# Mutating a nanobody against a Butyrivibrio ABC transporter protein

The target was the ATP-binding protein of a Butyrivibrio ABC transporter, or possibly one domain of it: MIKLNNLTVAYNDNTVISDLTYEFAKGSTAITGSSGIGKTSLINAILSLVPYKGTIESDEKYSVVFQEDRLCPYLTAFKNVRLVCNDKDKITDGFAAMGLSDCMNEKVISLSGGMKRRVAILRAVLADYTTIIMDEPFKGLDADTRLSVMNYVKKMTSGKSVLLVTHDLSEAGFFNCNILNL

The binder began as this nanobody (VHH): QVQLQESGGGLVQAGGSLRLSCAASGSLFRFYYFGWYRQAPGKEREFVAGINTSGYTNYADSVKGRFTISRDNAKNTVYLQMNSLKPEDTAVYYCAVRNPLLPFRPGNSPGSMDYWGQGTQVTVSS

Folding the sequences together gives this model.
Amino acid sequence: MIKLNNLTVAYNDNTVISDLTYEFAKGSTAITGSSGIGKTSLINAILSLVPYKGTIESDEKYSVVFQEDRLCPYLTAFKNVRLVCNDKDKITDGFAAMGLSDCMNEKVISLSGGMKRRVAILRAVLADYTTIIMDEPFKGLDADTRLSVMNYVKKMTSGKSVLLVTHDLSEAGFFNCNILNL
Amino acid sequence: QVQLQESGGGLVQAGGSLRLSCAASGSLFRFYYFGWYRQAPGKEREFVAGINTSGYTNYADSVKGRFTISRDNAKNTVYLQMNSLKPEDTAVYYCAVRNPLLPFRPGNSPGSMDYWGQGTQVTVSS
Repeated sequence: MIKLNNLTVAYNDNTVISDLTYEFAKGSTAITGSSGIGKTSLINAILSLVPYKGTIESDEKYSVVFQEDRLCPYLTAFKNVRLVCNDKDKITDGFAAMGLSDCMNEKVISLSGGMKRRVAILRAVLADYTTIIMDEPFKGLDADTRLSVMNYVKKMTSGKSVLLVTHDLSEAGFFNCNILNL
Repeated sequence: QVQLQESGGGLVQAGGSLRLSCAASGSLFRFYYFGWYRQAPGKEREFVAGINTSGYTNYADSVKGRFTISRDNAKNTVYLQMNSLKPEDTAVYYCAVRNPLLPFRPGNSPGSMDYWGQGTQVTVSS
């Protein structure tokens, strides 16, 4: 459960969220809206990465798929996931589900953008958390890959809370999200 | 794994200034949240200042307006500029980091931090 009380986020007098009161129900919520800065600022406030006014009530352990991939470029794809998961078979199965079995032992710096994105998603999903936050996680994936990744993510986040930043309401529907439009 | 090494501590008269440095190893410096913490004799370790990956800062009320945290990504170094020092600022000062790639609970408590430096002594004489 995450409860926002009169949440205000501003940067040098530029207010991007004003007096937001909202309770994220257990389960999945999509954060939508036309302003990218507002959605990212909400996530950063929830994660205590930016200053804010008001209160955020939460007892959650977060795993995060950020807008940028934030991978360790000189570690292999496998070792990037190993940072959060000690179960080698679970990791190997995850790489297979992501269509990445053939590259899991390659250094991240040599991977394509779409491959890096899937590694970042896999790492976040296999971590130990109560809530996962994903900031446009499927952006840039081709349609068949996107569907495969979304199916895997839905399976692996079963029983967890999900906060999904997306412009695509079909993604919100796929995860059965409540909608918070900013 | 990250290694943290503090420097710049020492003895200073009240009203004086010191600049602490924390050199960090590792390839992910730009993604780490850094904090300065301090522990006076007989007291629990407490939060002093923090700086996130975007450069936004946060301070304990007791140091607000006197201390400034900053980071230099080119040098993999975090600084704490301490001005208008008081005897109450006497403590061992620790640099600490939280790796946002690991699952975490938000907050500035010492338990929210993943790696710690060895500490540097700051002594403010009256």

Numbering runs sequentially along each chain, not by an antibody scheme. All structures and outcomes here were computed by a structure prediction model, not measured, and real binding may differ.

The binder's CDR3 loop, from Pro100 to Pro106, lay along the target strand containing Tyr62 and reached target Leu47, Phe66, Leu83 and Arg123. CDR1 met target Arg70 and Cys72, while CDR2 faced the target loop from Leu49 to Pro51. Each mutant was built on the best design so far and compared with it.

## Leu28Ala, Tyr56Phe and Phe104His

Leu28Ala, Tyr56Phe and Phe104His together ranked far worse than the starting design. Binder Leu28 had rested against target Cys72, Tyr56 against target Val50 and Pro51, and Phe104 against target Leu47. Losing hydrophobic surface may have mattered, but the mutant could not be placed reliably on the target.

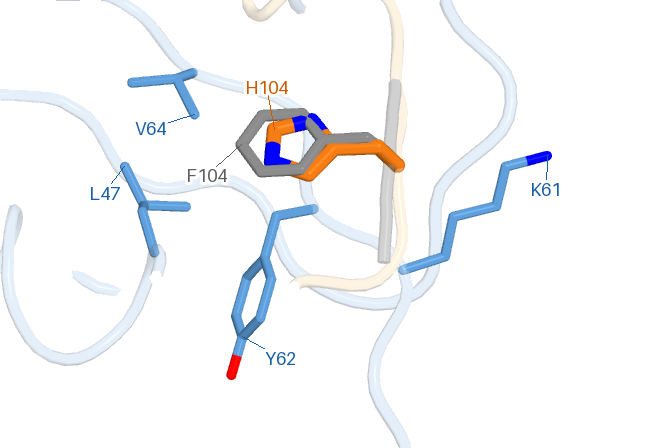
Phe104His is shown near target Leu47 and Tyr62, with the old side chain gray, the new one orange and target residues blue. The close-ups each come from a single predicted structure, whose polar contacts are dashed; the text counts only contacts that most of the models share.

## Thr53Pro

Thr53Pro left the ranking essentially unchanged and was not kept. The CDR2 threonine had only grazed target Arg70, so there was probably little to lose. Proline made no lasting contact, although binder Asn52 now packed against target Leu49.

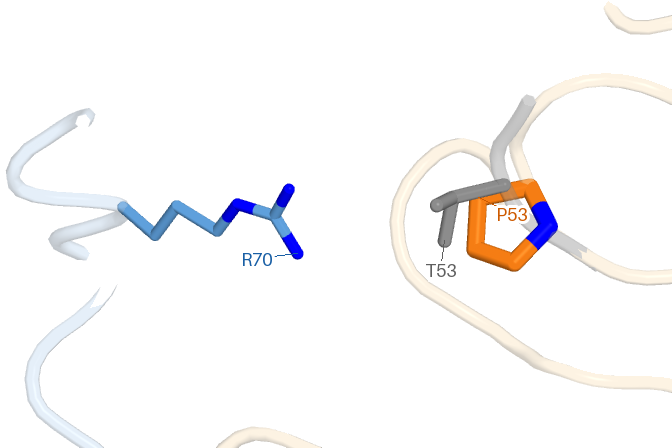
Thr53Pro is shown with target Arg70.

## Arg30Asp, Asn58Gln and Leu102Val

Arg30Asp, Asn58Gln and Leu102Val were predicted to boost binding, and all were carried forward. Binder Leu102 had touched target Leu83, whereas the shorter valine met both Leu83 and Val84, and binder Pro103 gained target Ser63. With binder Asp30 making no steady contact and Gln58 only brushing target Ser48, a snugger CDR3 is a plausible, unproven explanation.

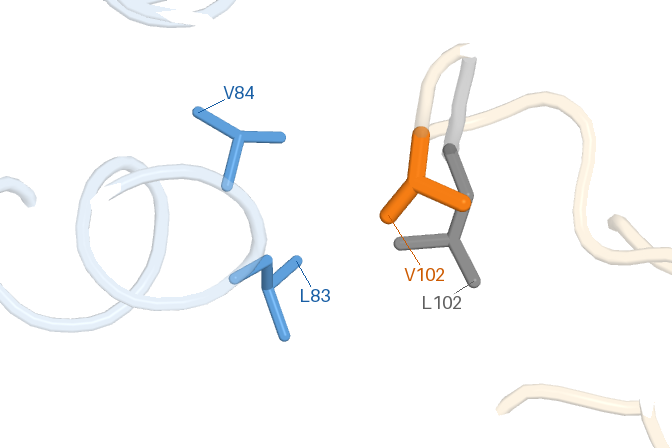
Leu102Val appears beside target Leu83 and Val84.

## Asn52Ser, Thr53Pro and Ser54Glu

The mutant with Asn52Ser, Thr53Pro and Ser54Glu ranked better and became the best design so far. Binder position 54, previously without a partner, formed a salt bridge with target Arg70, despite the like charge of target Glu68 nearby. Binder position 52 lost its hydrogen bond to the target Leu49 backbone, but Gln58 gained one to the target Ser48 backbone and settled against target Val50 and Pro51. The gains apparently outweighed the losses.

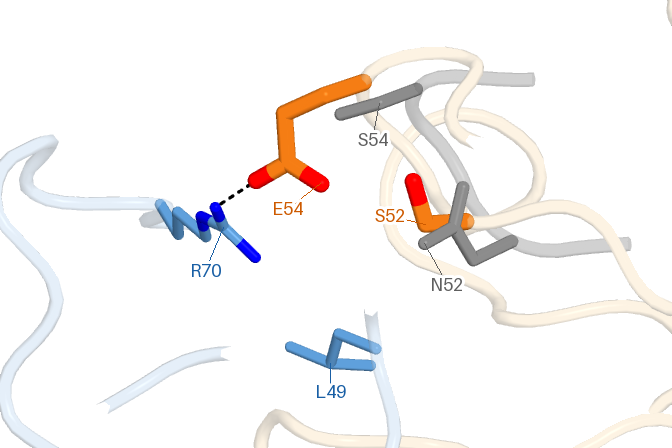
Asn52Ser and Ser54Glu are drawn with target Leu49 and Arg70.

## Ser52Thr, Pro103Gly and Phe104Asn

Ser52Thr, Pro103Gly and Phe104Asn were predicted to diminish binding greatly, and no dependable pose emerged. Binder Pro103 had fitted against target Lys61, Ala127 and Asp128, while Phe104 had covered target Leu47 and shared a backbone hydrogen bond with target Tyr62. Flexible glycine and polar asparagine may have loosened this segment.

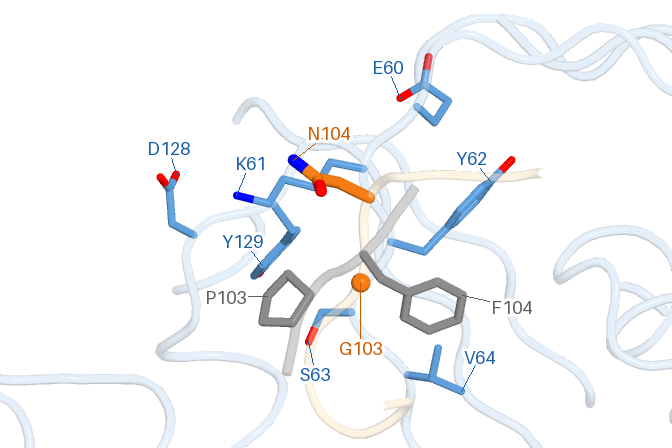
Pro103Gly and Phe104Asn are overlaid on the earlier design's pose, near target Lys61, Tyr62 and Asp128.

## Pro106Gln

On its own, Pro106Gln ranked far worse. The proline had nestled against target Leu47 and Tyr62, and without it the binder's placement became uncertain. Its ring probably both supplied nonpolar contact and held CDR3 in shape, tasks poorly suited to glutamine.

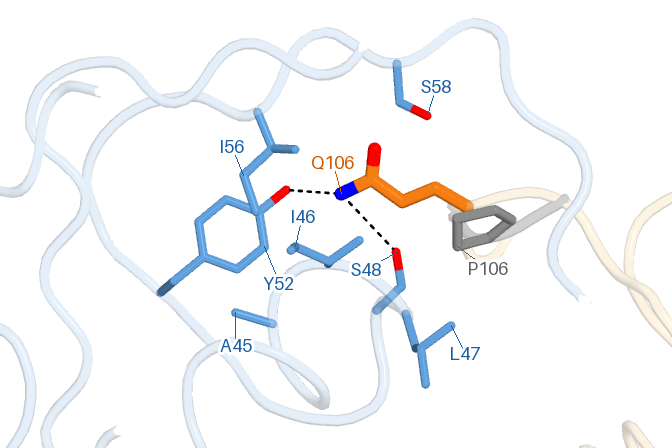
Pro106Gln is shown near target Ile46, Leu47 and Ser48.

## Glu54Trp, Thr57Leu and Arg105Glu

Combining Glu54Trp, Thr57Leu and Arg105Glu gave a much worse ranking. Tryptophan spread across target Leu49, Phe66 and Arg70 but forfeited the salt bridge. Binder position 105 lost its hydrogen bond to the target Asp59 backbone, and Gln58 left target Val50 and Pro51. The added aromatic surface seemingly could not compensate.

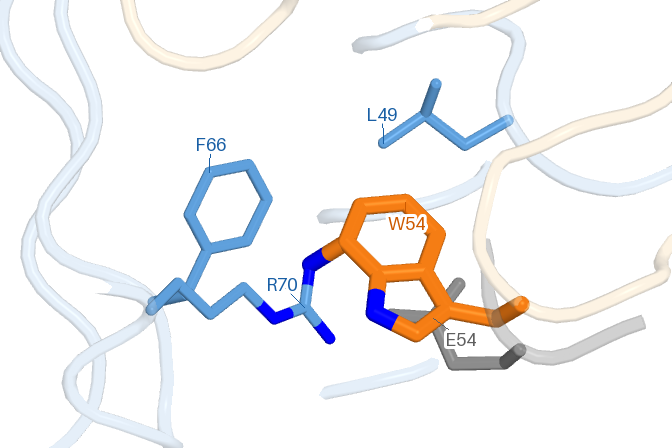
Glu54Trp appears with target Leu49, Phe66 and Arg70.

## Pro100Leu

Pro100Leu was predicted to boost binding greatly and joined the best design so far. Proline had contacted only target Phe66, whereas leucine also reached target Leu49. Because this was the sole mutation, the gain belonged to it, probably through bridging the two hydrophobic side chains.

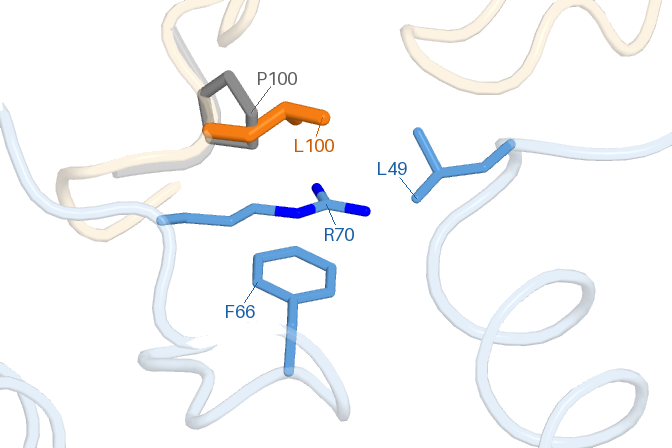
Pro100Leu is drawn with target Leu49, Phe66 and Arg70.

## Phe31Tyr, Pro53Trp and Pro103Leu

With Phe31Tyr, Pro53Trp and Pro103Leu, the design ranked far worse. Binder position 31 kept target Arg70 but lost target Leu71 and Cys72. Binder Leu103 traded target Lys61 and Asp128 for Ser63 and Val84. Despite new backbone hydrogen bonds, CDR3 also lost packing against target Phe66 and Arg123, suggesting that the loop had shifted.

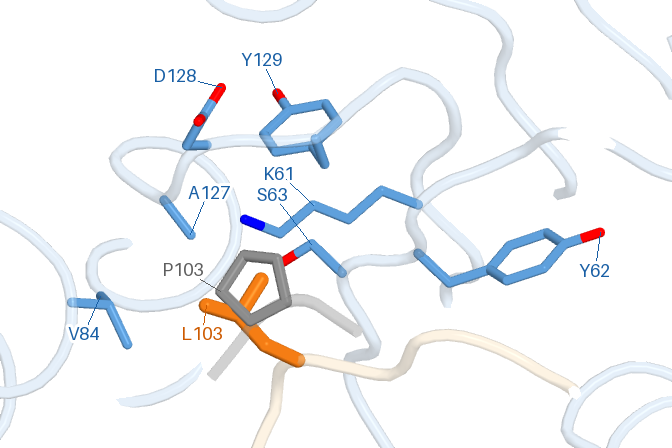
Pro103Leu is shown among target Lys61, Ser63, Val84, Ala127 and Asp128.

## Leu100Asp

Leu100Asp was predicted to diminish binding sharply. Aspartate hardly reached target Leu49 and Phe66, both of which leucine had covered. A short, charged side chain that prefers water was probably a poor match for this nonpolar patch.

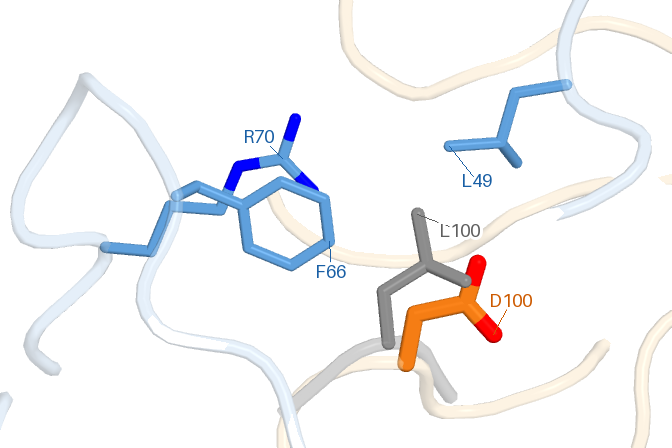
Leu100Asp appears beside target Leu49, Phe66 and Arg70.

## Ser27Glu, Phe31Tyr and Leu100Val

Ser27Glu, Phe31Tyr and Leu100Val ranked worse as a set. Binder position 27 lost its hydrogen bond to target Tyr74. Binder Tyr31 hydrogen-bonded to the target Leu71 backbone but stopped packing against that residue and target Cys72, while Val100 fell short of target Leu49. Any of these losses could have contributed.

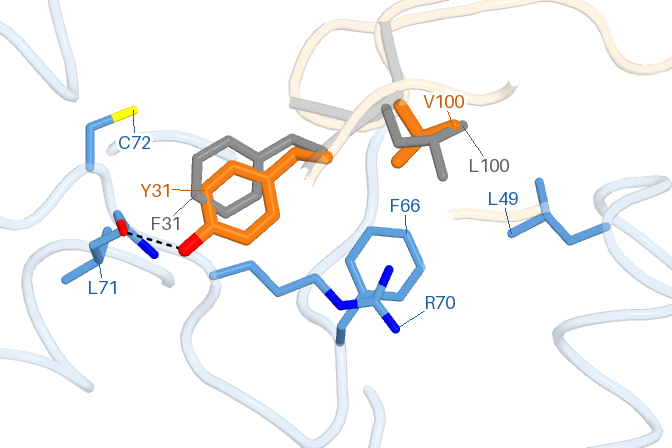
Phe31Tyr and Leu100Val are shown with target Leu49, Phe66, Arg70, Leu71 and Cys72.

## Tyr33Val, Glu54Arg and Leu101Phe

A far worse ranking followed Tyr33Val, Glu54Arg and Leu101Phe. Binder Val33 retained little of the tyrosine's contact with target Leu49, and Arg54 paired with target Glu68 instead of Arg70. Binder Phe101 also left target Arg70, reaching target Cys72 and Leu83. Its bulk may explain why binder Phe31 lost contact with that cysteine.

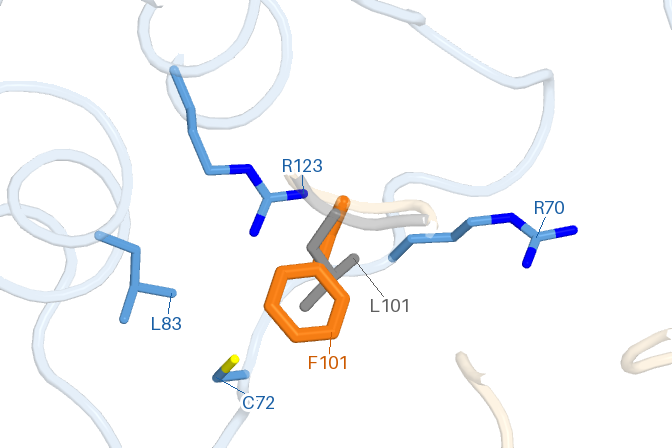
Leu101Phe is drawn among target Arg70, Cys72, Leu83 and Arg123.

## Tyr33Arg, Leu100Ile and Val102Pro

Tyr33Arg, Leu100Ile and Val102Pro were predicted to diminish binding severely. Binder Arg33 added a hydrogen bond to the target Ser48 backbone, and Pro102 added target Ser63 and Ala127. However, binder Ile100 missed target Leu49, and Leu101 lost target Arg70. Isoleucine branches nearer the backbone than leucine, so shape may have mattered as well as size.

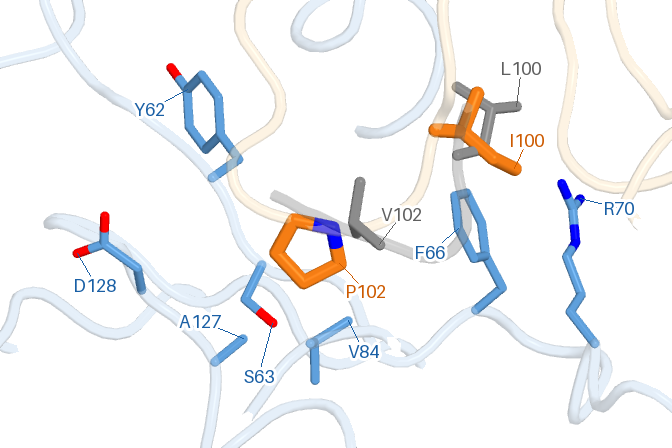
Val102Pro and Leu100Ile appear with target Ser63, Phe66, Val84 and Ala127.

## Leu101Val, Phe104Thr and Gly107Arg

The mutant carrying Leu101Val, Phe104Thr and Gly107Arg ranked worse. Binder Val101 kept target Arg123 but not Arg70, and Thr104 kept the backbone bond to target Tyr62 but no longer covered target Leu47. Binder position 107 swapped its hydrogen bond from target Ser48 to the target Ser58 backbone. The smaller side chains at 101 and 104 may have underfilled the interface.

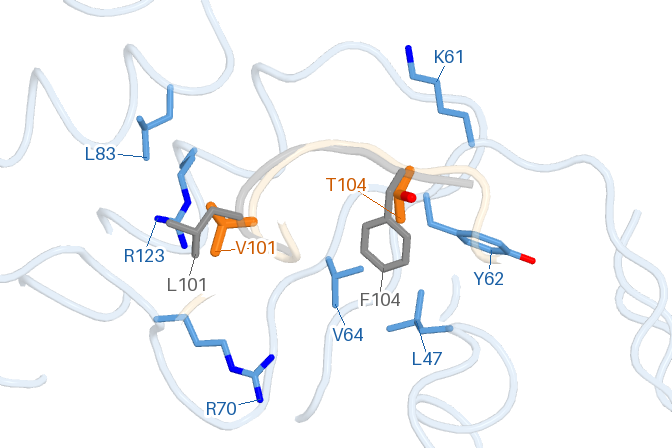
Leu101Val and Phe104Thr are shown with target Leu47, Tyr62, Arg70 and Arg123.

## Ser27Leu, Leu100Val and Phe104Tyr

Together, Ser27Leu, Leu100Val and Phe104Tyr were predicted to diminish binding. Binder Tyr104 preserved the phenylalanine's contacts and added a hydrogen bond to the target Leu47 backbone. The cost more likely arose elsewhere, since binder Leu27 lost target Tyr74, Val100 lost target Leu49, and Val102 lost target Val84.

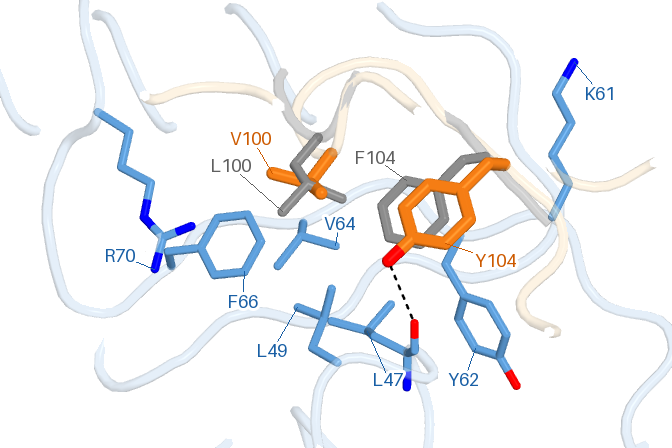
Phe104Tyr and Leu100Val are drawn with target Leu47, Leu49, Tyr62 and Phe66.

## Leu100Val, Leu101Thr and Arg105Pro

Leu100Val, Leu101Thr and Arg105Pro ranked far worse than the best design so far. The shortened side chains at binder positions 100 and 101 missed target Leu49 and Arg70, respectively. Binder Pro105 lacked the arginine's hydrogen bond to the target Asp59 backbone, and Pro106 came away from target Leu47. These losses probably accumulated along CDR3.

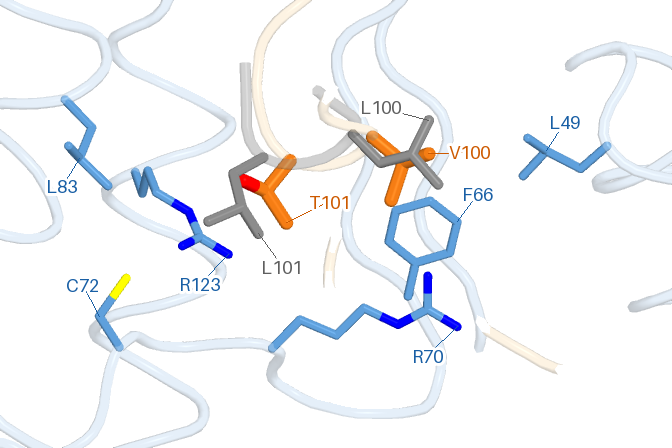
Leu101Thr and Leu100Val appear near target Leu49, Phe66, Arg70 and Arg123.

## Arg30Asp, Asn52Ser, Thr53Pro, Ser54Glu, Asn58Gln, Pro100Leu and Leu102Val

The best design overall carried these seven mutations, had a confidently predicted interface and ranked far better than the start: QVQLQESGGGLVQAGGSLRLSCAASGSLFDFYYFGWYRQAPGKEREFVAGISPEGYTQYADSVKGRFTISRDNAKNTVYLQMNSLKPEDTAVYYCAVRNLLVPFRPGNSPGSMDYWGQGTQVTVSS

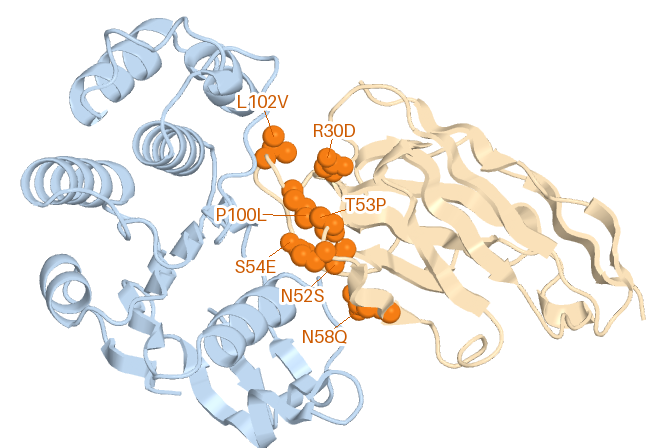
The final complex shows the target in pale blue, the binder in pale orange and the side chains changed from the start as orange spheres.

## What the target wants from a binder

The predictions favored a largely nonpolar, precisely shaped CDR3. The clearest evidence came from single mutations: binder position 100 preferred leucine, spanning target Leu49 and Phe66, and position 106 preferred proline, against target Leu47 and Tyr62.

Combined mutations suggested the rest. Binder Leu101 lay against target Arg70 and Arg123, Val102 met target Val84, and Pro103 fitted beside target Ala127. An aromatic ring at binder position 104 covered target Leu47, and Arg105 reached the target Asp59 backbone. Around this core, the favored design placed an acid at 54 for target Arg70, phenylalanine at 31 for target Leu71 and Cys72, and hydrogen-bonding side chains at 27 and 58 for target Tyr74 and Ser48.

The predictions argued against aspartate at binder position 100 and glutamine at 106. Less directly, they disfavored valine or isoleucine at 100, smaller side chains at 101 and 104, and added bulk that gained new contacts at the expense of existing ones.